# Reading the interface between an antibody Fv and a viral C-type lysozyme inhibitor domain

The starting design is an antibody Fv that sits across the strands and adjoining loops of its target, a viral C-type lysozyme inhibitor domain-containing protein.

Target sequence: MKYLLIIATLFSTQAMATDMVCSADGFQTVFKVDGNTLIDTNEHVVAEEISTGKFMAQDQFGEVVYTIHGNKIVMQFSGVIKEYNCK

Starting design: VH: DVQLVESGGGLVQPGGSRKLSCAASGFTFSDYAMHWVRQAPEMGLEWVAYISQSGLQIYYGDTVKGRFTISRDNPKNTLFLQMTSLRSEDTAMYYCARMRLGFFRDSSSGEYWGQGTSVTVSS VL: NIMLTQSPSSLAVSAGERVTMSCKSTQSLLGGRRSRIYLAWYQQKPGQSPKLLIYWASTRASGVPDRFTGSGSGTDFTLTINSVQPEDLAVYYCHQSVKGLTFGGGTKLEIK

Backbone model:
Amino acid sequence: MKYLLIIATLFSTQAMATDMVCSADGFQTVFKVDGNTLIDTNEHVVAEEISTGKFMAQDQFGEVVYTIHGNKIVMQFSGVIKEYNCK
Amino acid sequence: DVQLVESGGGLVQPGGSRKLSCAASGFTFSDYAMHWVRQAPEMGLEWVAYISQSGLQIYYGDTVKGRFTISRDNPKNTLFLQMTSLRSEDTAMYYCARMRLGFFRDSSSGEYWGQGTSVTVSS
Amino acid sequence: NIMLTQSPSSLAVSAGERVTMSCKSTQSLLGGRRSRIYLAWYQQKPGQSPKLLIYWASTRASGVPDRFTGSGSGTDFTLTINSVQPEDLAVYYCHQSVKGLTFGGGTKLEIK
């Protein structure tokens, strides 16, 4: 139980809320990433984290998966991949 | 007042193509997912296609997948259905609709349908 | 795929009578983050487009008269019209939005 481990645990236990301004195919949205939740604020999609940086939502059409890769968000649905570029 | 007005129907030969339009007014079109639903003469309702607010998420009914393309022009408040390889069983009234969706896409906003445009596929 | 079976296919009643009609699904329609029942009822009057009557199995849409009552859960659902009016002449469709989007075959209501 070192002070460094306690400090690192305190900083790593709460994901910080971030707004990511992203675009794909000329469409712009804001993703709100807050703890274990990713929200596409324009599509009204609420996805829960299933692994680090990977968020899933389930609806009547199946799963929508969002994966954060640096300044990109990769969206997968129904066998299709769309890529957002984020600022 | 919310209005949805379909156009572009008519008579077409089997194997032909047709593009339907739906003009939207009275609401912020880009805030809503949109649908096409059809009804064959003297028959029930069949969901045809869905397009998300951005146009990035698109789903088709099994009977039209691969032949129909849904699209939208948000600056022009217009929804489209491009139909190709038309068959006699595609003969129907085609409605555009702002439907109430389930799950996370659910909304307290009302549901609205256009009056429909008729497509007849006949030789 | 979820199939919806409506019964009866048609019926005729006198104005003022009580009507019930059934919708049965092949799977539970419970779903979503809020554990709601994604069963809706639509009314289609002759020559008109469909109109949403009931959503979440039992919630009336805005402007729908309280004589229309939706009930049921799981896979068995009922639309009830208390004291049917002449303007209720229509085909009634159930609809599910849990897995894909599907409509029942409809129940045609006629007024004698």

Binder residues carry H: or L: for the heavy or light chain, and unprefixed residues belong to the target. Numbering runs sequentially along each chain, without an antibody scheme.

CDR-H2 hydrogen-bonds to Glu43 and lies against Phe27, Met75 and Phe77. CDR-H3 covers Gln58 through Gln60, CDR-L3 meets the Gln60 backbone, and L:Arg33 pairs with Glu48. Phe61 nestles among H:Trp47, H:Tyr50, H:Tyr59 and L:Leu101.

All structures and binding effects here come from computation, not measurement. Each mutant is built on and compared with the best design so far, called the template.

## 1. H:A33E

H:A33E is expected to hurt badly. H:Ala33, in CDR-H1, has no consistent target contact, and with glutamate the complex cannot be placed reliably. A larger, charged side chain may be hard to accommodate here, but no lost contact explains the result.

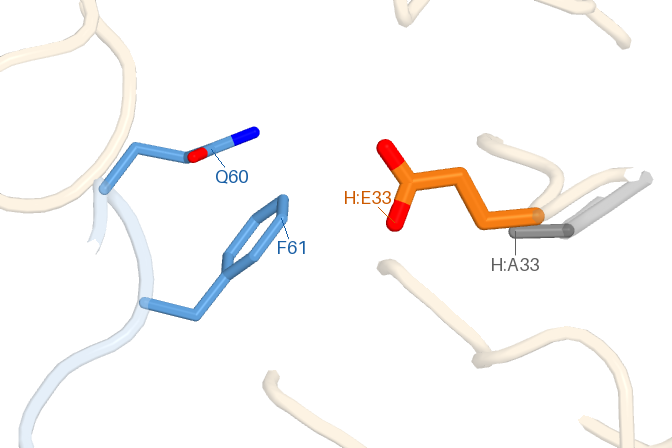
H:A33E near Gln60 and Phe61, with the old side chain gray, the new one orange and target residues blue. Here and below, any dashes link polar atoms that lie close in one sampled model; the discussion ignores those that don't recur across predictions.

## 2. H:S30G/H:G102Y

By the model, H:S30G/H:G102Y is far less likely to bind. H:Ser30 only grazes Asn42, as H:Gly102 does Gln60, and the mutant has no dependable binding geometry. Adding glycine to CDR-H1 and removing it from CDR-H3 could reshape either loop, so neither change can be singled out.

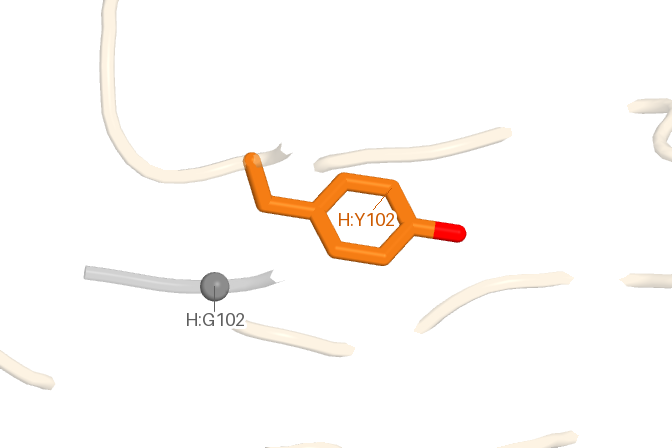
H:G102Y overlaid on the template's pose, with no target residue near enough to draw.

## 3. H:I58T/L:G100E

Predicted binding falls sharply with H:I58T/L:G100E. In the template, H:Ile58 brushes Phe77 and L:Gly100 makes a backbone-to-backbone hydrogen bond with Gln60. The mutant's placement is too uncertain to read. Glutamate may be unwelcome beside a loop carrying Asp59, though the threonine could also contribute.

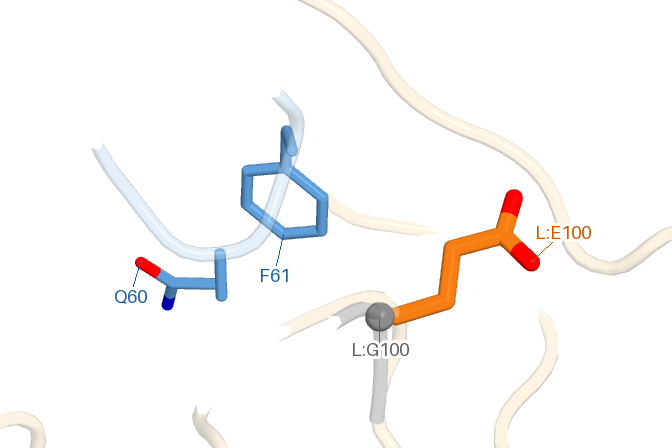
L:G100E overlaid on the template's pose, beside Gln60 and Phe61.

## 4. H:R105F

H:R105F makes binding much less likely, by the model. H:Arg105, in CDR-H3, forms a salt bridge with Asp59 that phenylalanine cannot make, and no convincing complex emerges. Losing positive charge near this acidic surface is a plausible cause.

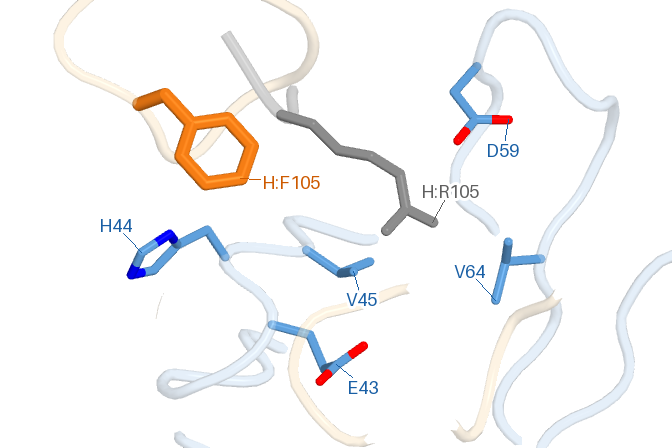
H:R105F overlaid on the template's pose, near Glu43, Val45 and Asp59.

## 5. H:F104R/L:S97Q

H:F104R/L:S97Q is expected to help and becomes the template. H:Phe104 rests against Val45, Ala57, Gln58 and Asp59. Arginine keeps the Val45 contact and takes over the Asp59 salt bridge from H:Arg105. In CDR-L3, L:Ser97 hardly reaches Gln60, whereas the longer glutamine hydrogen-bonds to it. Either change could account for the gain.

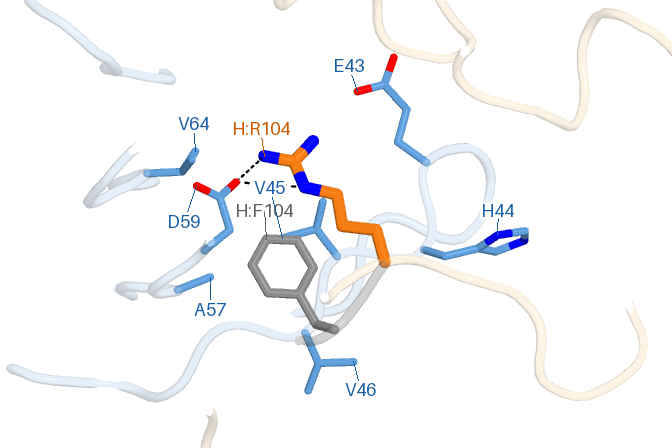
H:F104R among target residues including Val45, Ala57 and Asp59.

## 6. H:D31Y/H:S52N

The model makes H:D31Y/H:S52N less likely to bind. H:Asp31 skims His44, while its tyrosine replacement finds no stable partner. H:Asn52 hydrogen-bonds to Glu43, just as the serine does. These small differences leave the decline largely unexplained.

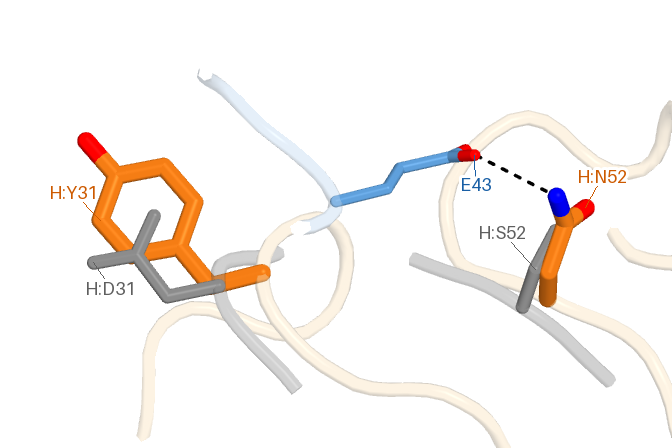
H:S52N and H:D31Y, shown with Glu43.

## 7. H:Q53R/H:Y59V

Together, H:Q53R/H:Y59V are expected to hurt. H:Gln53 lies against Glu43 and hydrogen-bonds to its backbone, while arginine bonds to Asn42 and His44 instead. H:Val59 still touches Phe61 and Phe77, and H:Gln57 gains a hydrogen bond to Tyr66. The cost may come from leaving Glu43, or from giving the target's aromatic rings less surface than tyrosine offers.

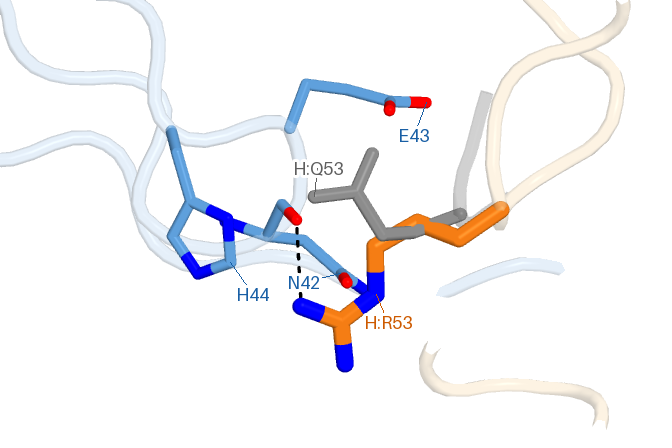
H:Q53R alongside Asn42, Glu43 and His44.

## 8. H:R104F

The reversion H:R104F is less likely to bind, by the model. Phenylalanine leans on Gln58 and Asp59, giving up arginine's Asp59 salt bridge and Val45 contact. L:Gln97 also loses its bond to Gln60, although H:Gln57 gains one to Tyr66. This single change shows that arginine is preferred in this template, probably for its charge.

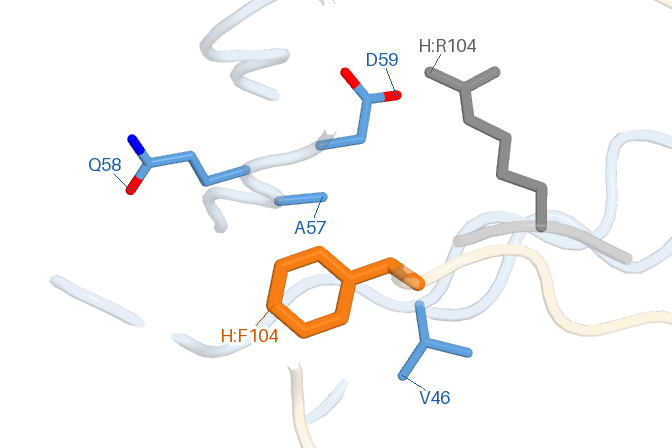
H:R104F near Ala57, Gln58 and Asp59, with the template overlaid on the mutant's pose.

## 9. H:F103S/H:R104F

H:F103S/H:R104F is expected to hurt severely. The template sets H:Phe103 against Asp59 and Gln60 and pairs H:Arg104 with Asp59, while the mutant has no trustworthy pose. Since H:R104F alone costs less, the small polar serine probably removes useful packing against this target loop.

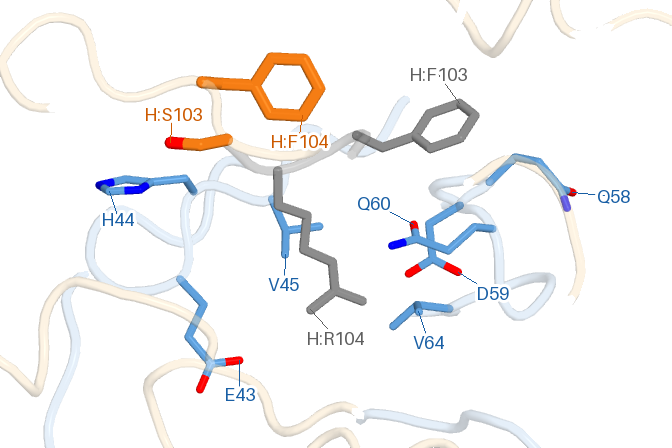
H:F103S/H:R104F overlaid on the template's pose, near Val45, Gln58, Asp59 and Gln60.

## 10. L:Q97H

With L:Q97H, the modelled likelihood of binding drops. Glutamine hydrogen-bonds to Gln60, but histidine makes only a glancing contact. Although histidine can form hydrogen bonds, its rigid ring presumably cannot match the reach and angle of the flexible glutamine.

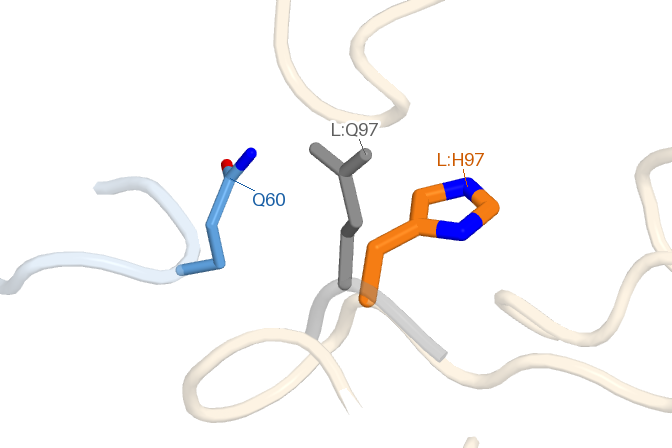
L:Q97H next to Gln60.

## 11. H:Q57W/H:I58A

H:Q57W/H:I58A is far less likely to bind, by the model. Tryptophan keeps glutamine's contacts with Met75 and Phe77 and adds Glu43 and Val80, while H:Ala58 loses a faint touch on Phe77. H:Leu56 shifts from Asp25 and Tyr84 to Phe27, and the L:Gly100 backbone bond to Gln60 disappears. The bulky ring may disturb how the Fv sits, though its effect is not separated from the alanine's.

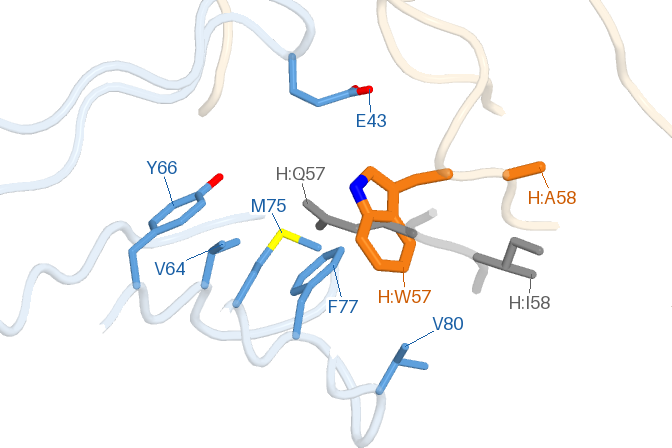
H:Q57W/H:I58A with Glu43, Met75, Phe77 and Val80 nearby.

## 12. H:L56Y/H:I58W

The aromatic pair H:L56Y/H:I58W is expected to hurt. Where H:Leu56 touches Asp25 and Tyr84, tyrosine contacts Ala24, Lys82 and Tyr84 and hydrogen-bonds to Asp25 and the Ala24 backbone. H:Trp58 extends a marginal Phe77 contact into packing with Phe77 and Val80. However, H:Arg104 trades its salt bridge and Val45 contact for a Gln58 backbone bond and simple contact with Asp59, which may outweigh the local gains.

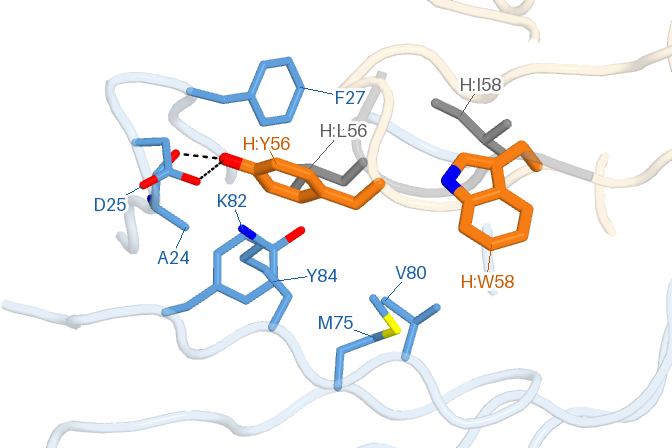
H:L56Y/H:I58W near Ala24, Asp25, Val80, Lys82 and Tyr84.

## 13. H:Q57R/L:G100Y

By the model, H:Q57R/L:G100Y is far more likely to bind, and both changes join the template. H:Arg57 retains the Met75 and Phe77 contacts, adds Val64, and forms salt bridges with Glu43 and Asp59. Arginine seems well suited here, with a hydrocarbon stem for the nonpolar patch and a charged tip for the acids.

L:Tyr100 preserves the Gln60 backbone bond and adds packing against Phe61. Meanwhile, H:Arg104 lets go of Val45 and Asp59. Neither change is tested alone, so the credit belongs to the pair.

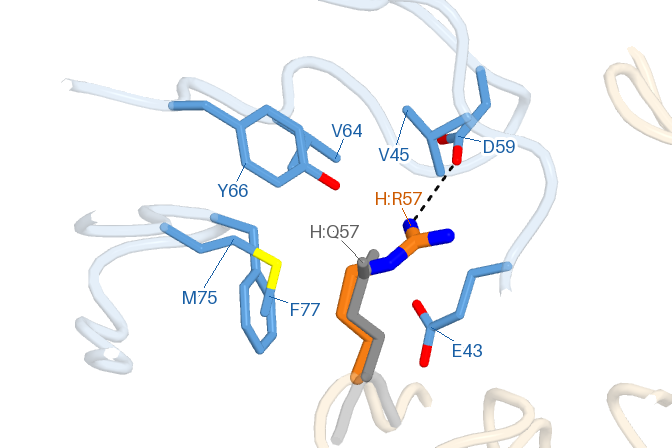
H:Q57R among Glu43, Asp59, Val64, Met75 and Phe77.

## 14. H:L56E/L:Y100I

A large loss in predicted binding follows H:L56E/L:Y100I. H:Leu56 contacts Asp25, Met75, Lys82 and Tyr84. Glutamate hydrogen-bonds with Lys82 and Tyr84 but lies near Asp40 and Glu43, where repulsion is likely. L:Ile100 keeps the Gln60 backbone bond while losing Phe61. The links from L:Arg33 to Glu48 and L:Gln97 to Gln60 also go, so both chains may share the cost.

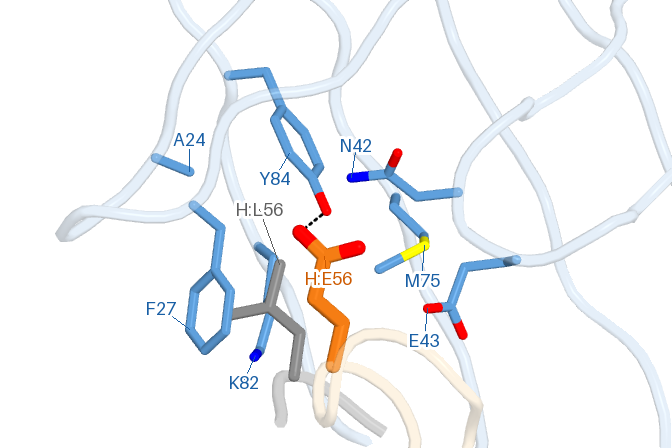
H:L56E near Phe27, Glu43, Lys82 and Tyr84.

## 15. H:S54G

H:S54G is expected to help and is carried forward. Serine touches Phe27 and bonds to Glu43 through both side chain and backbone. Glycine keeps the backbone bond and adds another to the Asn42 backbone, while H:Gly55 now bonds to Glu43. H:Asp31 and H:Gln53 settle against His44, and H:Leu56 leaves Asp25 and Tyr84. Glycine's small size and flexibility probably let this turn fit more closely.

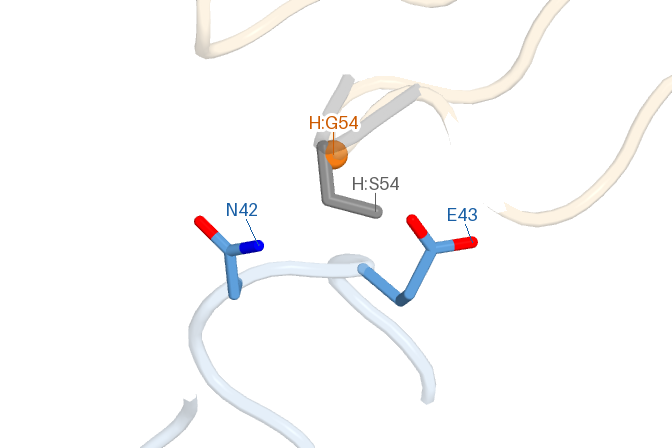
H:S54G beside Asn42 and Glu43, with the previous template overlaid on the new pose.

## 16. H:G54S/L:Q97S

The double reversion H:G54S/L:Q97S is less likely to bind, by the model. H:Ser54 regains Phe27 and its side-chain bond to Glu43, but the Asn42 bond goes, as do backbone-mediated bonds between Glu43 and H:Gly55, H:Leu56 and H:Arg57. L:Ser97 loses the Gln60 hydrogen bond. Undoing the glycine is already unfavorable, so the light-chain share is unclear.

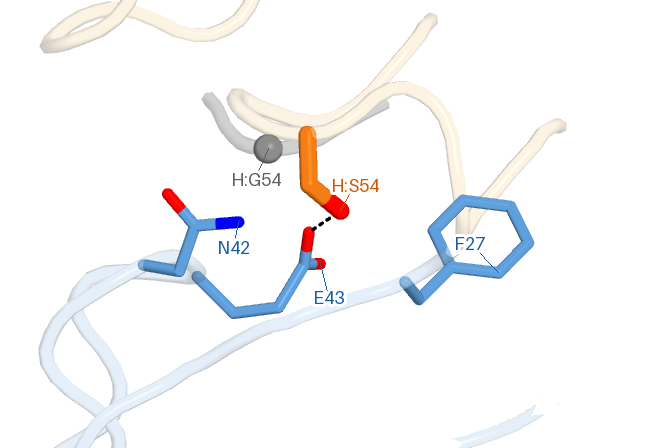
H:G54S with Phe27, Asn42 and Glu43.

## 17. H:F103P/H:R104S

H:F103P/H:R104S is expected to make little difference, and the template stays. Proline loses phenylalanine's Gln58 contact but still rests on Asp59 and Gln60, which may be enough. Neither arginine nor serine at H:104 has a lasting target contact, plausibly because H:Arg57 now pairs with Asp59.

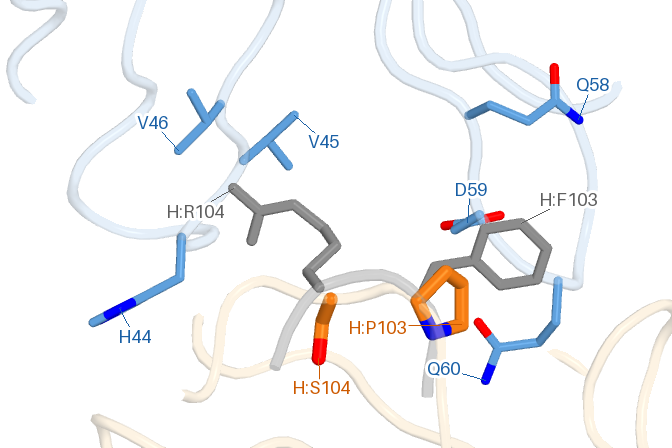
H:F103P/H:R104S near Val45, Gln58, Asp59 and Gln60.

## What this target wants

The best design is mutant 15, which carries H:S54G/H:Q57R/H:F104R/L:S97Q/L:G100Y. It has a confidently predicted interface and is far more likely to bind than the starting design, by the model.

Final design: VH: DVQLVESGGGLVQPGGSRKLSCAASGFTFSDYAMHWVRQAPEMGLEWVAYISQGGLRIYYGDTVKGRFTISRDNPKNTLFLQMTSLRSEDTAMYYCARMRLGFRRDSSSGEYWGQGTSVTVSS VL: NIMLTQSPSSLAVSAGERVTMSCKSTQSLLGGRRSRIYLAWYQQKPGQSPKLLIYWASTRASGVPDRFTGSGSGTDFTLTINSVQPEDLAVYYCHQQVKYLTFGGGTKLEIK

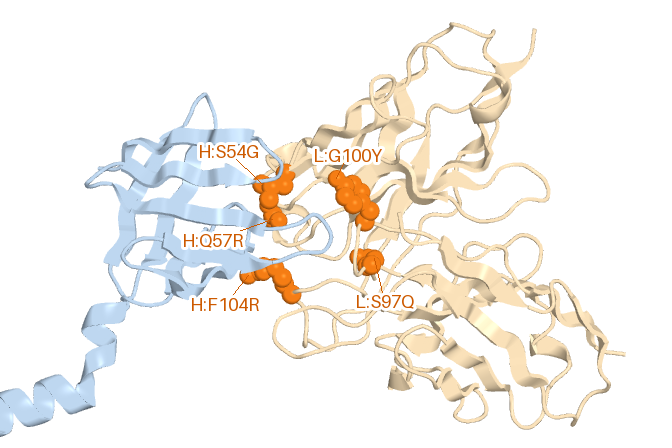
The final complex, with the target pale blue, the binder pale orange and side chains that differ from the start as orange spheres.

The predictions favor a well-placed positive charge facing Glu43 and Asp59. H:Arg57 reaches both while lying against Met75 and Phe77, and with it present, arginine at H:104 appears dispensable. They also favor a compact CDR-H2 turn, with H:Ser52 bonding to Glu43 and glycine at H:54 offering its backbone to Asn42 and Glu43. Next to that turn, nonpolar H:Leu56 covers Phe27, Met75 and Phe77.

Around Phe61, the favored design uses aromatic and nonpolar side chains: H:Trp47, H:Tyr50, H:Tyr59, L:Tyr100 and L:Leu101. Gln60 is served by glutamine at L:97, the backbone of L:100 and a packing residue at H:103, either phenylalanine or apparently proline.

The predictions argue against glutamate at H:33, phenylalanine at H:105 and histidine at L:97. Less certainly, because the changes come in pairs, they disfavor acids at H:56 and L:100, serine at H:103 and bulky aromatics across H:56 to H:58, where added local contacts come with lost polar interactions elsewhere.